Mutating an antibody against a DUF5753 domain protein

An arginine sits in a loop between two strands of the target, a DUF5753 domain-containing protein from Actinomycetes. The starting binder, an antibody Fv, meets it with aromatic rings, backbone hydrogen bonds and a salt bridge. All structures and binding effects here are computed, not measured.

Target sequence: MGPAGEFHLLVAALRADRADVESYSRVLSETLGDALPPGMVEIDRRRSFADRVAGRTGQPIEVRVSTPHQLLVLTAARSGGVTAEIRQVVRGVVISRREAGVEEWVTVLAEELQALASRDAKAREALSRLLGG

Starting binder: VH: QVQLVQSGAEVKKPGASVKVSCKASGYNITKSAINWMRQAPGQGLEWMGWIFLLFGEITYADKFQGRVTFTLDTSISTAYMELSRLRSDDTAVYYCARNDDENSDEQDGISIWGQGTLVTVSS VL: DVVMTQSPLSLPVTLGQPASISCRSSQSTKTEYGIDTLHWYLQKPGQSPQLLIYLASNRASGVPDRFSGSGSGTDFTLKISRVEAEDVGVYYCMQLGEDFDTFGQGTKLEIK

Computed backbone of the complex, before any changes:
């Protein structure tokens, strides 16, 4: 299977079953986990009083993925869906931002992860595990 | 708020080295590059390079390549700039700077600057 | 190899009058997304530089609206509609490049 087929599988593997922040945060944190540079994936959570009493970590409301040239953001929308945003960055400085569809957001994320894997052995191993192999 | 606090003034002889520290308070130095600049007395600002920990990337301005080293110690949130084989024309105030990631939803520039460290090189 | 050229280099101004500073880049400051990565800084006497304008025309937080930036591509202007005593200092334009940052030479603003 060539690089185009591997990319398609990566996109499919990154797609969550539900278009919400919790589903995507689970895919990113559980699937890619500690193999990625610390701080690359950040998750903001809202903890209710009941969550604190029960020791629960709370509901994720925003996921941010930092890559060398882009910052990829999913935010819980008040209407119940997600807002997906792609920010262009220069060394962490945001120079532009745009709202994107979730499908485009996942595609860009896959491109960035593939680029990272080309130069980082730990990232390569993580993506290989994600793809089953 | 985020602050960058630099080490104190230093006096050095030609041929020595200097290591300037830049401690971040109120936060995580991994999310954006730490830039280093200098300013000779009566002169303009000169960019020296940057280090971006999250991806392990470092860039040095050509003028300083081979003489300058940037490092980070994340355990104490401190960046370092070391300049070797000092010459009298290295006398300058040295600055570290970064963007303000507390406002991640806004476009921004390099807005957080240390107070500067005077390095004097004299024989 | 981007060169940023400011003019004038020295700018004496009467208190309350307007001031204008030009910055020209040897190459376009636009990214592939069409965004000008040109910034303006003020360094007041004895202080670190402070960001005034980012991405050509946006005022940084806390900057008075008498400061405005304009221009695109290679030619940029910083304007102060009414100079106040606190505006004294050296103004720098700077391009945030992909790999390198480049400062202009600076414009020293003084009250006559």

The prefixes H: and L: mark the binder's heavy and light chains. Unprefixed residues, such as that arginine, Arg91, belong to the target. Numbering runs sequentially along each chain and follows no antibody scheme. Each trial is compared with the working design, the best variant so far.

Problem 1. H:Ser32, in CDR-H1, only grazes Arg91 and Gly92. Should we expect H:S32M to leave binding intact, or change it?

Solution. Change it, for the worse, so the mutation is dropped. The variant has no reliable predicted pose. Methionine may be too long to fit this close to the target's loop.

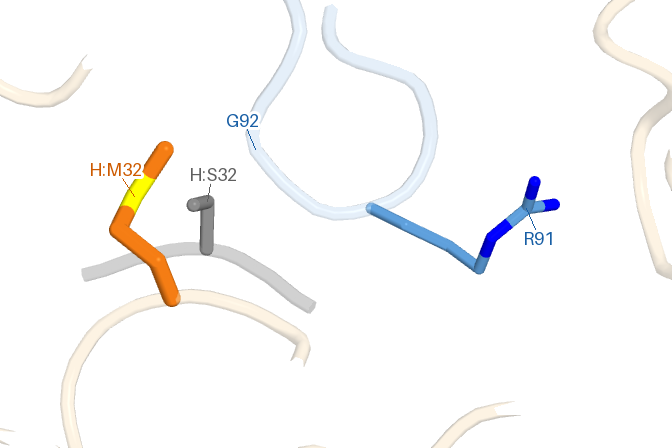
H:S32M beside Arg91 and Gly92, with the old side chain gray, the new one orange and target residues blue. These views use one predicted model apiece and draw its polar contacts as dashes; only those that persist from model to model count as bonds in the text.

Problem 2. H:Gly109, in CDR-H3, lightly touches Val93. Would the H:G109K variant be preferred over the working design?

Solution. No, the working design is predicted to bind better and stays. The variant cannot be placed with confidence. A long, charged side chain probably fits poorly next to a hydrophobic valine.

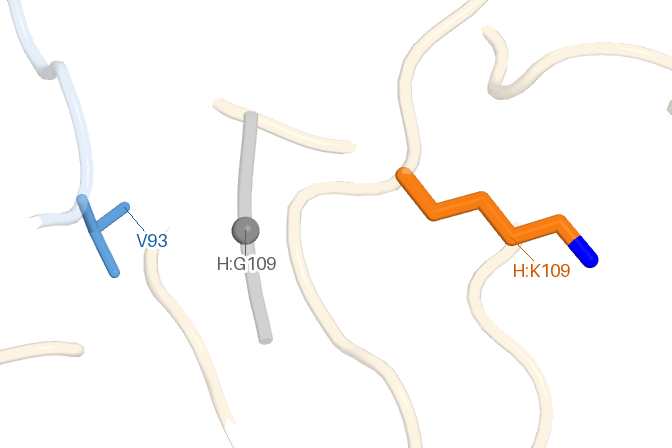
H:G109K near Val93, with the variant laid onto the earlier design's pose.

Problem 3. H:Glu106, in CDR-H3, brushes Arg97. Does H:E106S hurt or help binding?

Solution. Neither, in the prediction, and it is not kept. Serine skims Val94 and Arg97, while neighbouring H:Gln107 loses its packing against Ile95. Despite its opposite charge, the glutamate apparently gains little from Arg97.

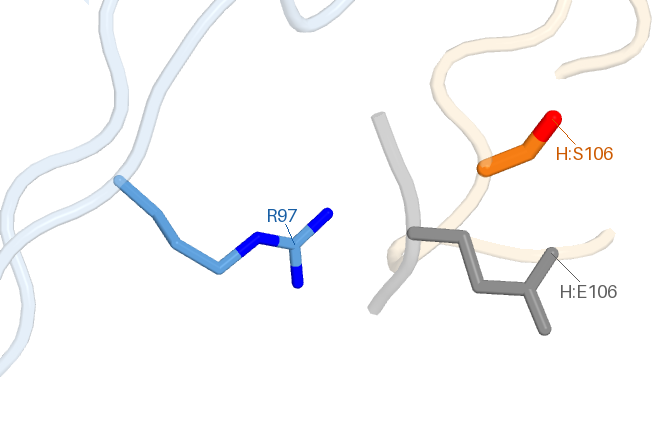
H:E106S beside Arg97.

Problem 4. If H:E106Q were made instead, putting a neutral amide at that glancing contact with Arg97, would binding suffer?

Solution. No, it is predicted to hold steady, and the working design is unchanged. Glutamine also just reaches Arg97, and H:Gln107 again loses Ile95. Both mutations suggest that the charge here is dispensable.

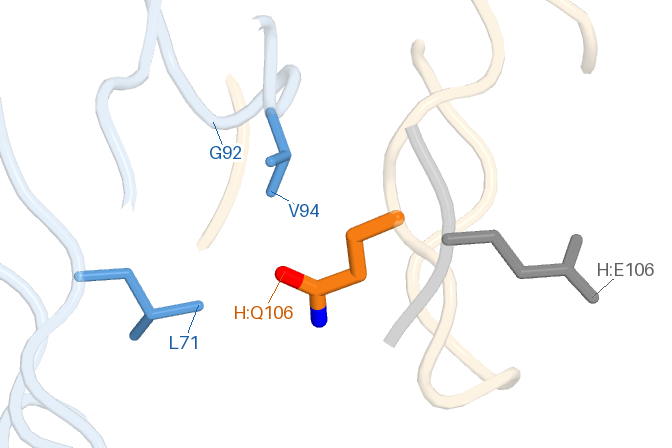
H:E106Q with Leu71, Gly92 and Val94, the old binder laid onto the new pose.

Problem 5. H:Trp50, in CDR-H2, lies against Arg91. What does H:W50S do to affinity?

Solution. It lowers predicted affinity and is set aside. No dependable pose emerges. An indole ring offers arginine a broad, electron-rich face, which a small serine presumably cannot replace.

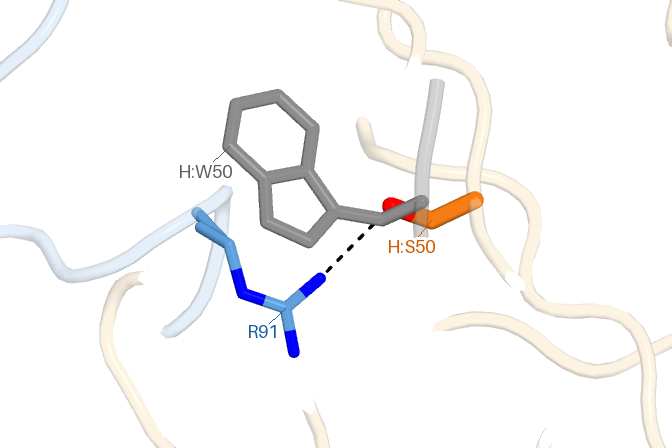
H:W50S beside Arg91.

Problem 6. H:Lys31, in CDR-H1, rests against Glu42 and forms a salt bridge with it, but also sits near the like-charged Arg64. Should we expect H:K31Y to leave binding intact, or change it?

Solution. Change it: predicted binding is far worse, so lysine stays. The variant's placement is uncertain. The salt bridge probably outweighs any repulsion from Arg64, although tyrosine's bulk could also be to blame.

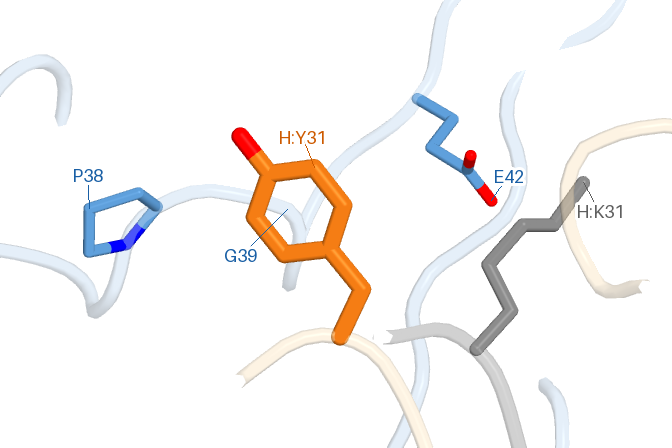
H:K31Y with Pro38, Gly39 and Glu42.

Problem 7. H:W50D swaps the ring lying against Arg91 for a negative charge. Would this variant be preferred over the working design?

Solution. No, the working design has the better computed binding and is retained. There is no trustworthy pose to inspect. Aspartate can pair with arginine in principle, but here its charge seems not to make up for the lost ring.

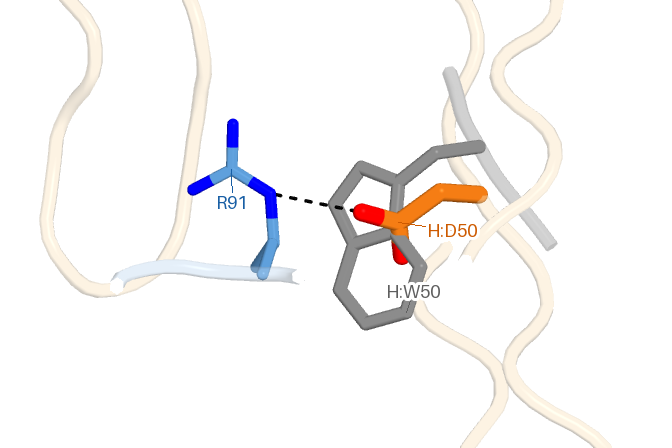
H:W50D beside Arg91.

Problem 8. H:W50P puts a compact, nonpolar ring at the same contact with Arg91. Does it hurt or help binding?

Solution. It hurts predicted binding and is discarded, again without a credible pose. Proline may strain the backbone, but the simplest reading of serine, aspartate and proline together is that each lacks tryptophan's large aromatic surface.

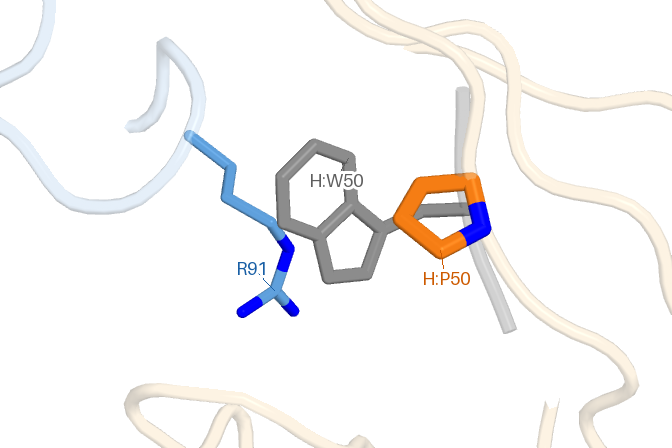
H:W50P beside Arg91.

Problem 9. H:Gln107, in CDR-H3, lies along Val94, Ile95 and Ser96 in a target strand. If H:Q107L were made, would binding suffer?

Solution. No, predicted binding actually improves, and H:Q107L joins the working design. Leucine touches the same residues, so new partners do not explain the gain. A nonpolar side chain likely suits the valine and isoleucine better than an amide, which must shed water to pack there.

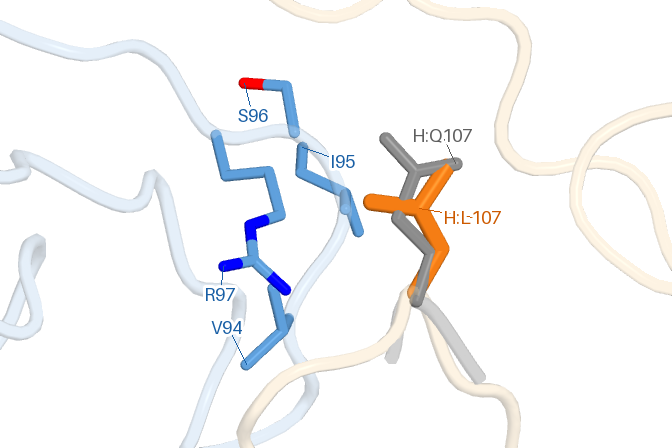
H:Q107L with Val94, Ile95, Ser96 and Arg97.

Problem 10. H:Phe52, in CDR-H2, presses against Arg91. What does H:F52W do to affinity?

Solution. It raises predicted affinity and is carried forward. Tryptophan keeps the contact with Arg91 and also reaches Pro68. The larger ring plausibly helps by spanning two target loops, and proline is a common partner for aromatic faces.

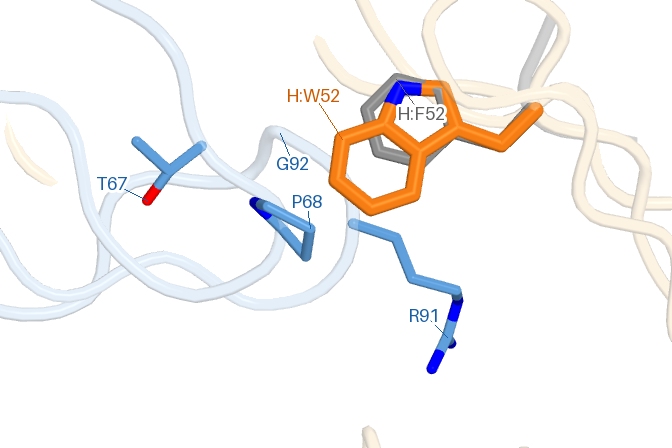
H:F52W with Thr67, Pro68, Arg91 and Gly92.

Problem 11. The backbone of H:Ser104, in CDR-H3, hydrogen-bonds to Arg97 in the starting model and to Arg87 in the working design. Should we expect H:S104G to leave binding intact, or change it?

Solution. The prediction is a change for the better, and the mutation is kept. The bond to Arg87 persists. Elsewhere, H:Asn103 settles against Arg64, and H:Ser32 takes over from H:Asn99 in hydrogen-bonding to the Gly92 backbone. Glycine's freer backbone may let the loop seat more comfortably.

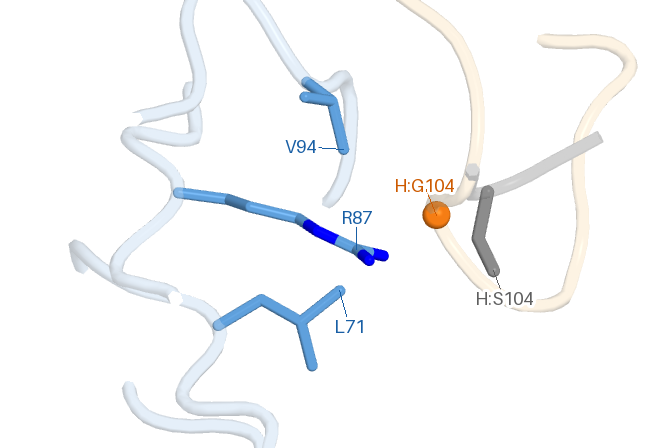
H:S104G with Leu71, Arg87 and Val94.

Problem 12. H:Glu57, in CDR-H2, now forms a salt bridge with Arg119 on a target helix. Would the H:E57Q variant be preferred over the working design?

Solution. No; neither is predicted to bind better, so glutamate stays. Glutamine gives up the bridge and only grazes Pro68. This pair seems to add little, perhaps because water competes for both charges.

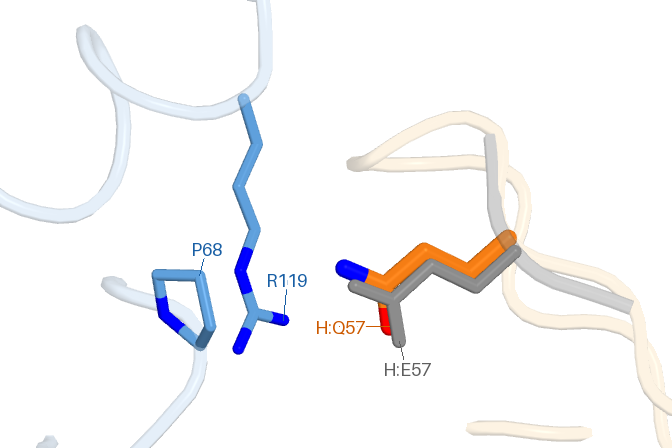
H:E57Q with Pro68 and Arg119.

Problem 13. H:Gly104 bonds to Arg87 through its backbone. Does adding a methyl group with H:G104A hurt or help binding?

Solution. It hurts modelled binding, and glycine remains. Alanine keeps the bond to Arg87, but H:Asn103 loses its packing against Arg64, and the Gly92 bond reverts from H:Ser32 to H:Asn99. Serine gives the same arrangement, which suggests that even a small side chain disfavours the loop shape glycine allows.

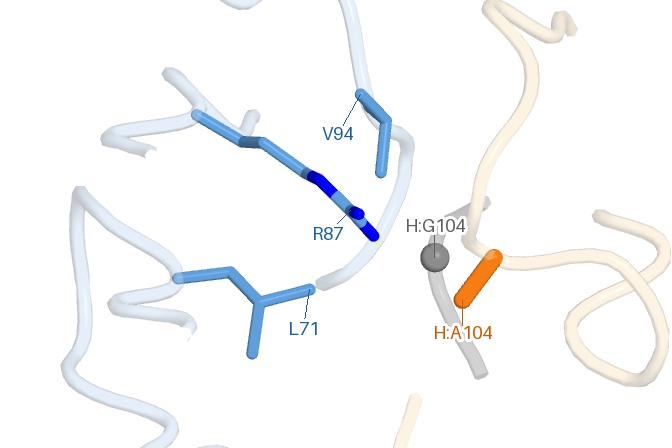
H:G104A with Leu71, Arg87 and Val94.

Problem 14. L:Phe100, in CDR-L3, makes only faint contact with Arg91. If L:F100I were made, would binding suffer?

Solution. No, it is expected to hold steady, and the mutation is not adopted. Isoleucine makes no lasting contact with the target. The phenylalanine ring is probably too peripheral to contribute much.

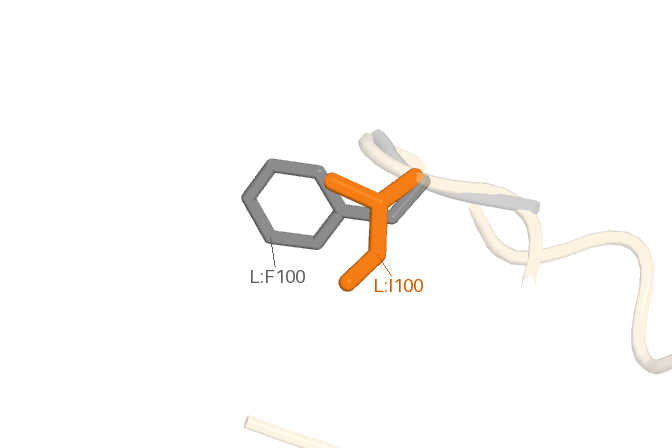
L:F100I, with no target residue close enough to be drawn.

Problem 15. L:Tyr33, in CDR-L1, leans on Gln88. What does L:Y33N do to affinity?

Solution. It leaves predicted affinity about the same, so tyrosine stays. Asparagine also rests against Gln88, suggesting that this polar partner has no particular need for an aromatic ring.

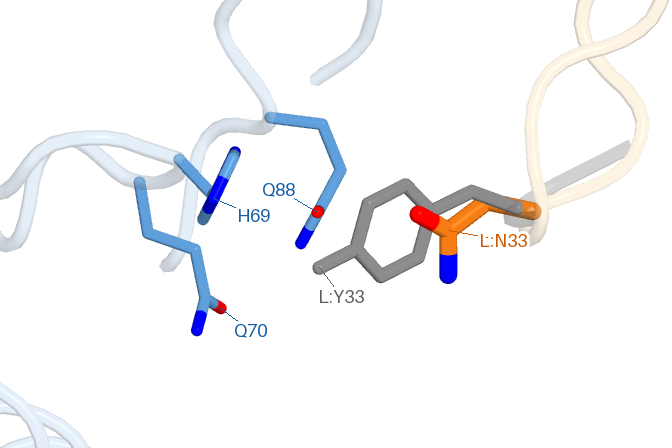
L:Y33N with His69, Gln70 and Gln88.

Problem 16. L:Glu98, in CDR-L3, hydrogen-bonds to Arg91 through its backbone. Should we expect L:E98T to leave binding intact, or change it?

Solution. Leave it intact, by the prediction, and the working design stands. Threonine keeps the bond, and H:Phe55 picks up a contact with Pro37, with no net gain. The swap is likely tolerated because either residue supplies the same backbone.

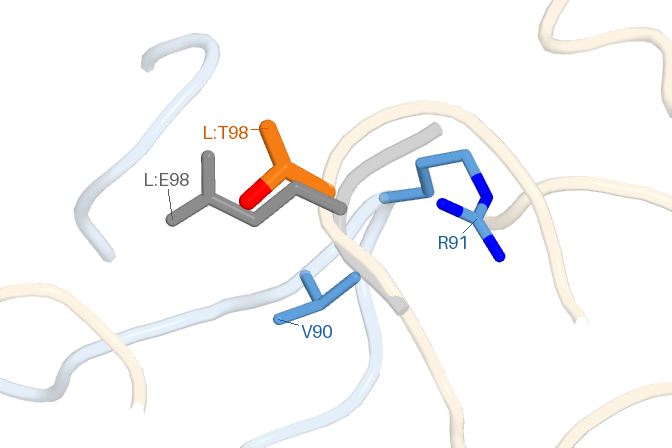
L:E98T with Val90 and Arg91.

The best design overall is H:F52W + H:S104G + H:Q107L. It is predicted to bind far better than the start, and its interface is modelled with confidence.

Final binder: VH: QVQLVQSGAEVKKPGASVKVSCKASGYNITKSAINWMRQAPGQGLEWMGWIWLLFGEITYADKFQGRVTFTLDTSISTAYMELSRLRSDDTAVYYCARNDDENGDELDGISIWGQGTLVTVSS VL: DVVMTQSPLSLPVTLGQPASISCRSSQSTKTEYGIDTLHWYLQKPGQSPQLLIYLASNRASGVPDRFSGSGSGTDFTLKISRVEAEDVGVYYCMQLGEDFDTFGQGTKLEIK

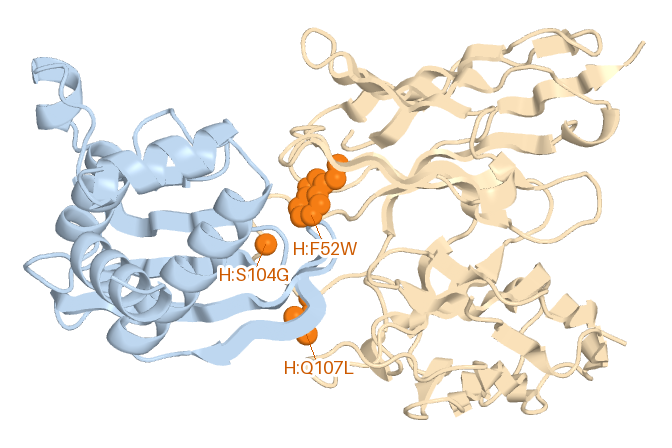
The whole final complex, with the target pale blue, the binder pale orange and the side chains that differ from the start as orange spheres.

The predictions favour a binder that encloses Arg91. They prefer large aromatic side chains there: H:Trp50 against the arginine, and H:Trp52 reaching across to Pro68. In the model, L:Asp101 adds a salt bridge, untested here, while H:Ala33, L:Gly97 and L:Glu98 contribute backbone hydrogen bonds.

Along the strand from Val94 to Arg97, they favour nonpolar H:Leu107, with L:Ile35 and L:Leu55 also covering Ile95. They prefer H:Gly104, with no side chain, near Arg87, and positively charged H:Lys31 opposite Glu42. H:Glu57, H:Glu106, L:Tyr33, L:Glu98 and L:Phe100 tolerate the replacements tried.

The predictions argue against putting long side chains in place of H:Ser32 or H:Gly109, adding even a small one at H:Gly104, removing the aromatic ring of H:Trp50 and, above all, trading H:Lys31 and its salt bridge for a bulky, neutral tyrosine.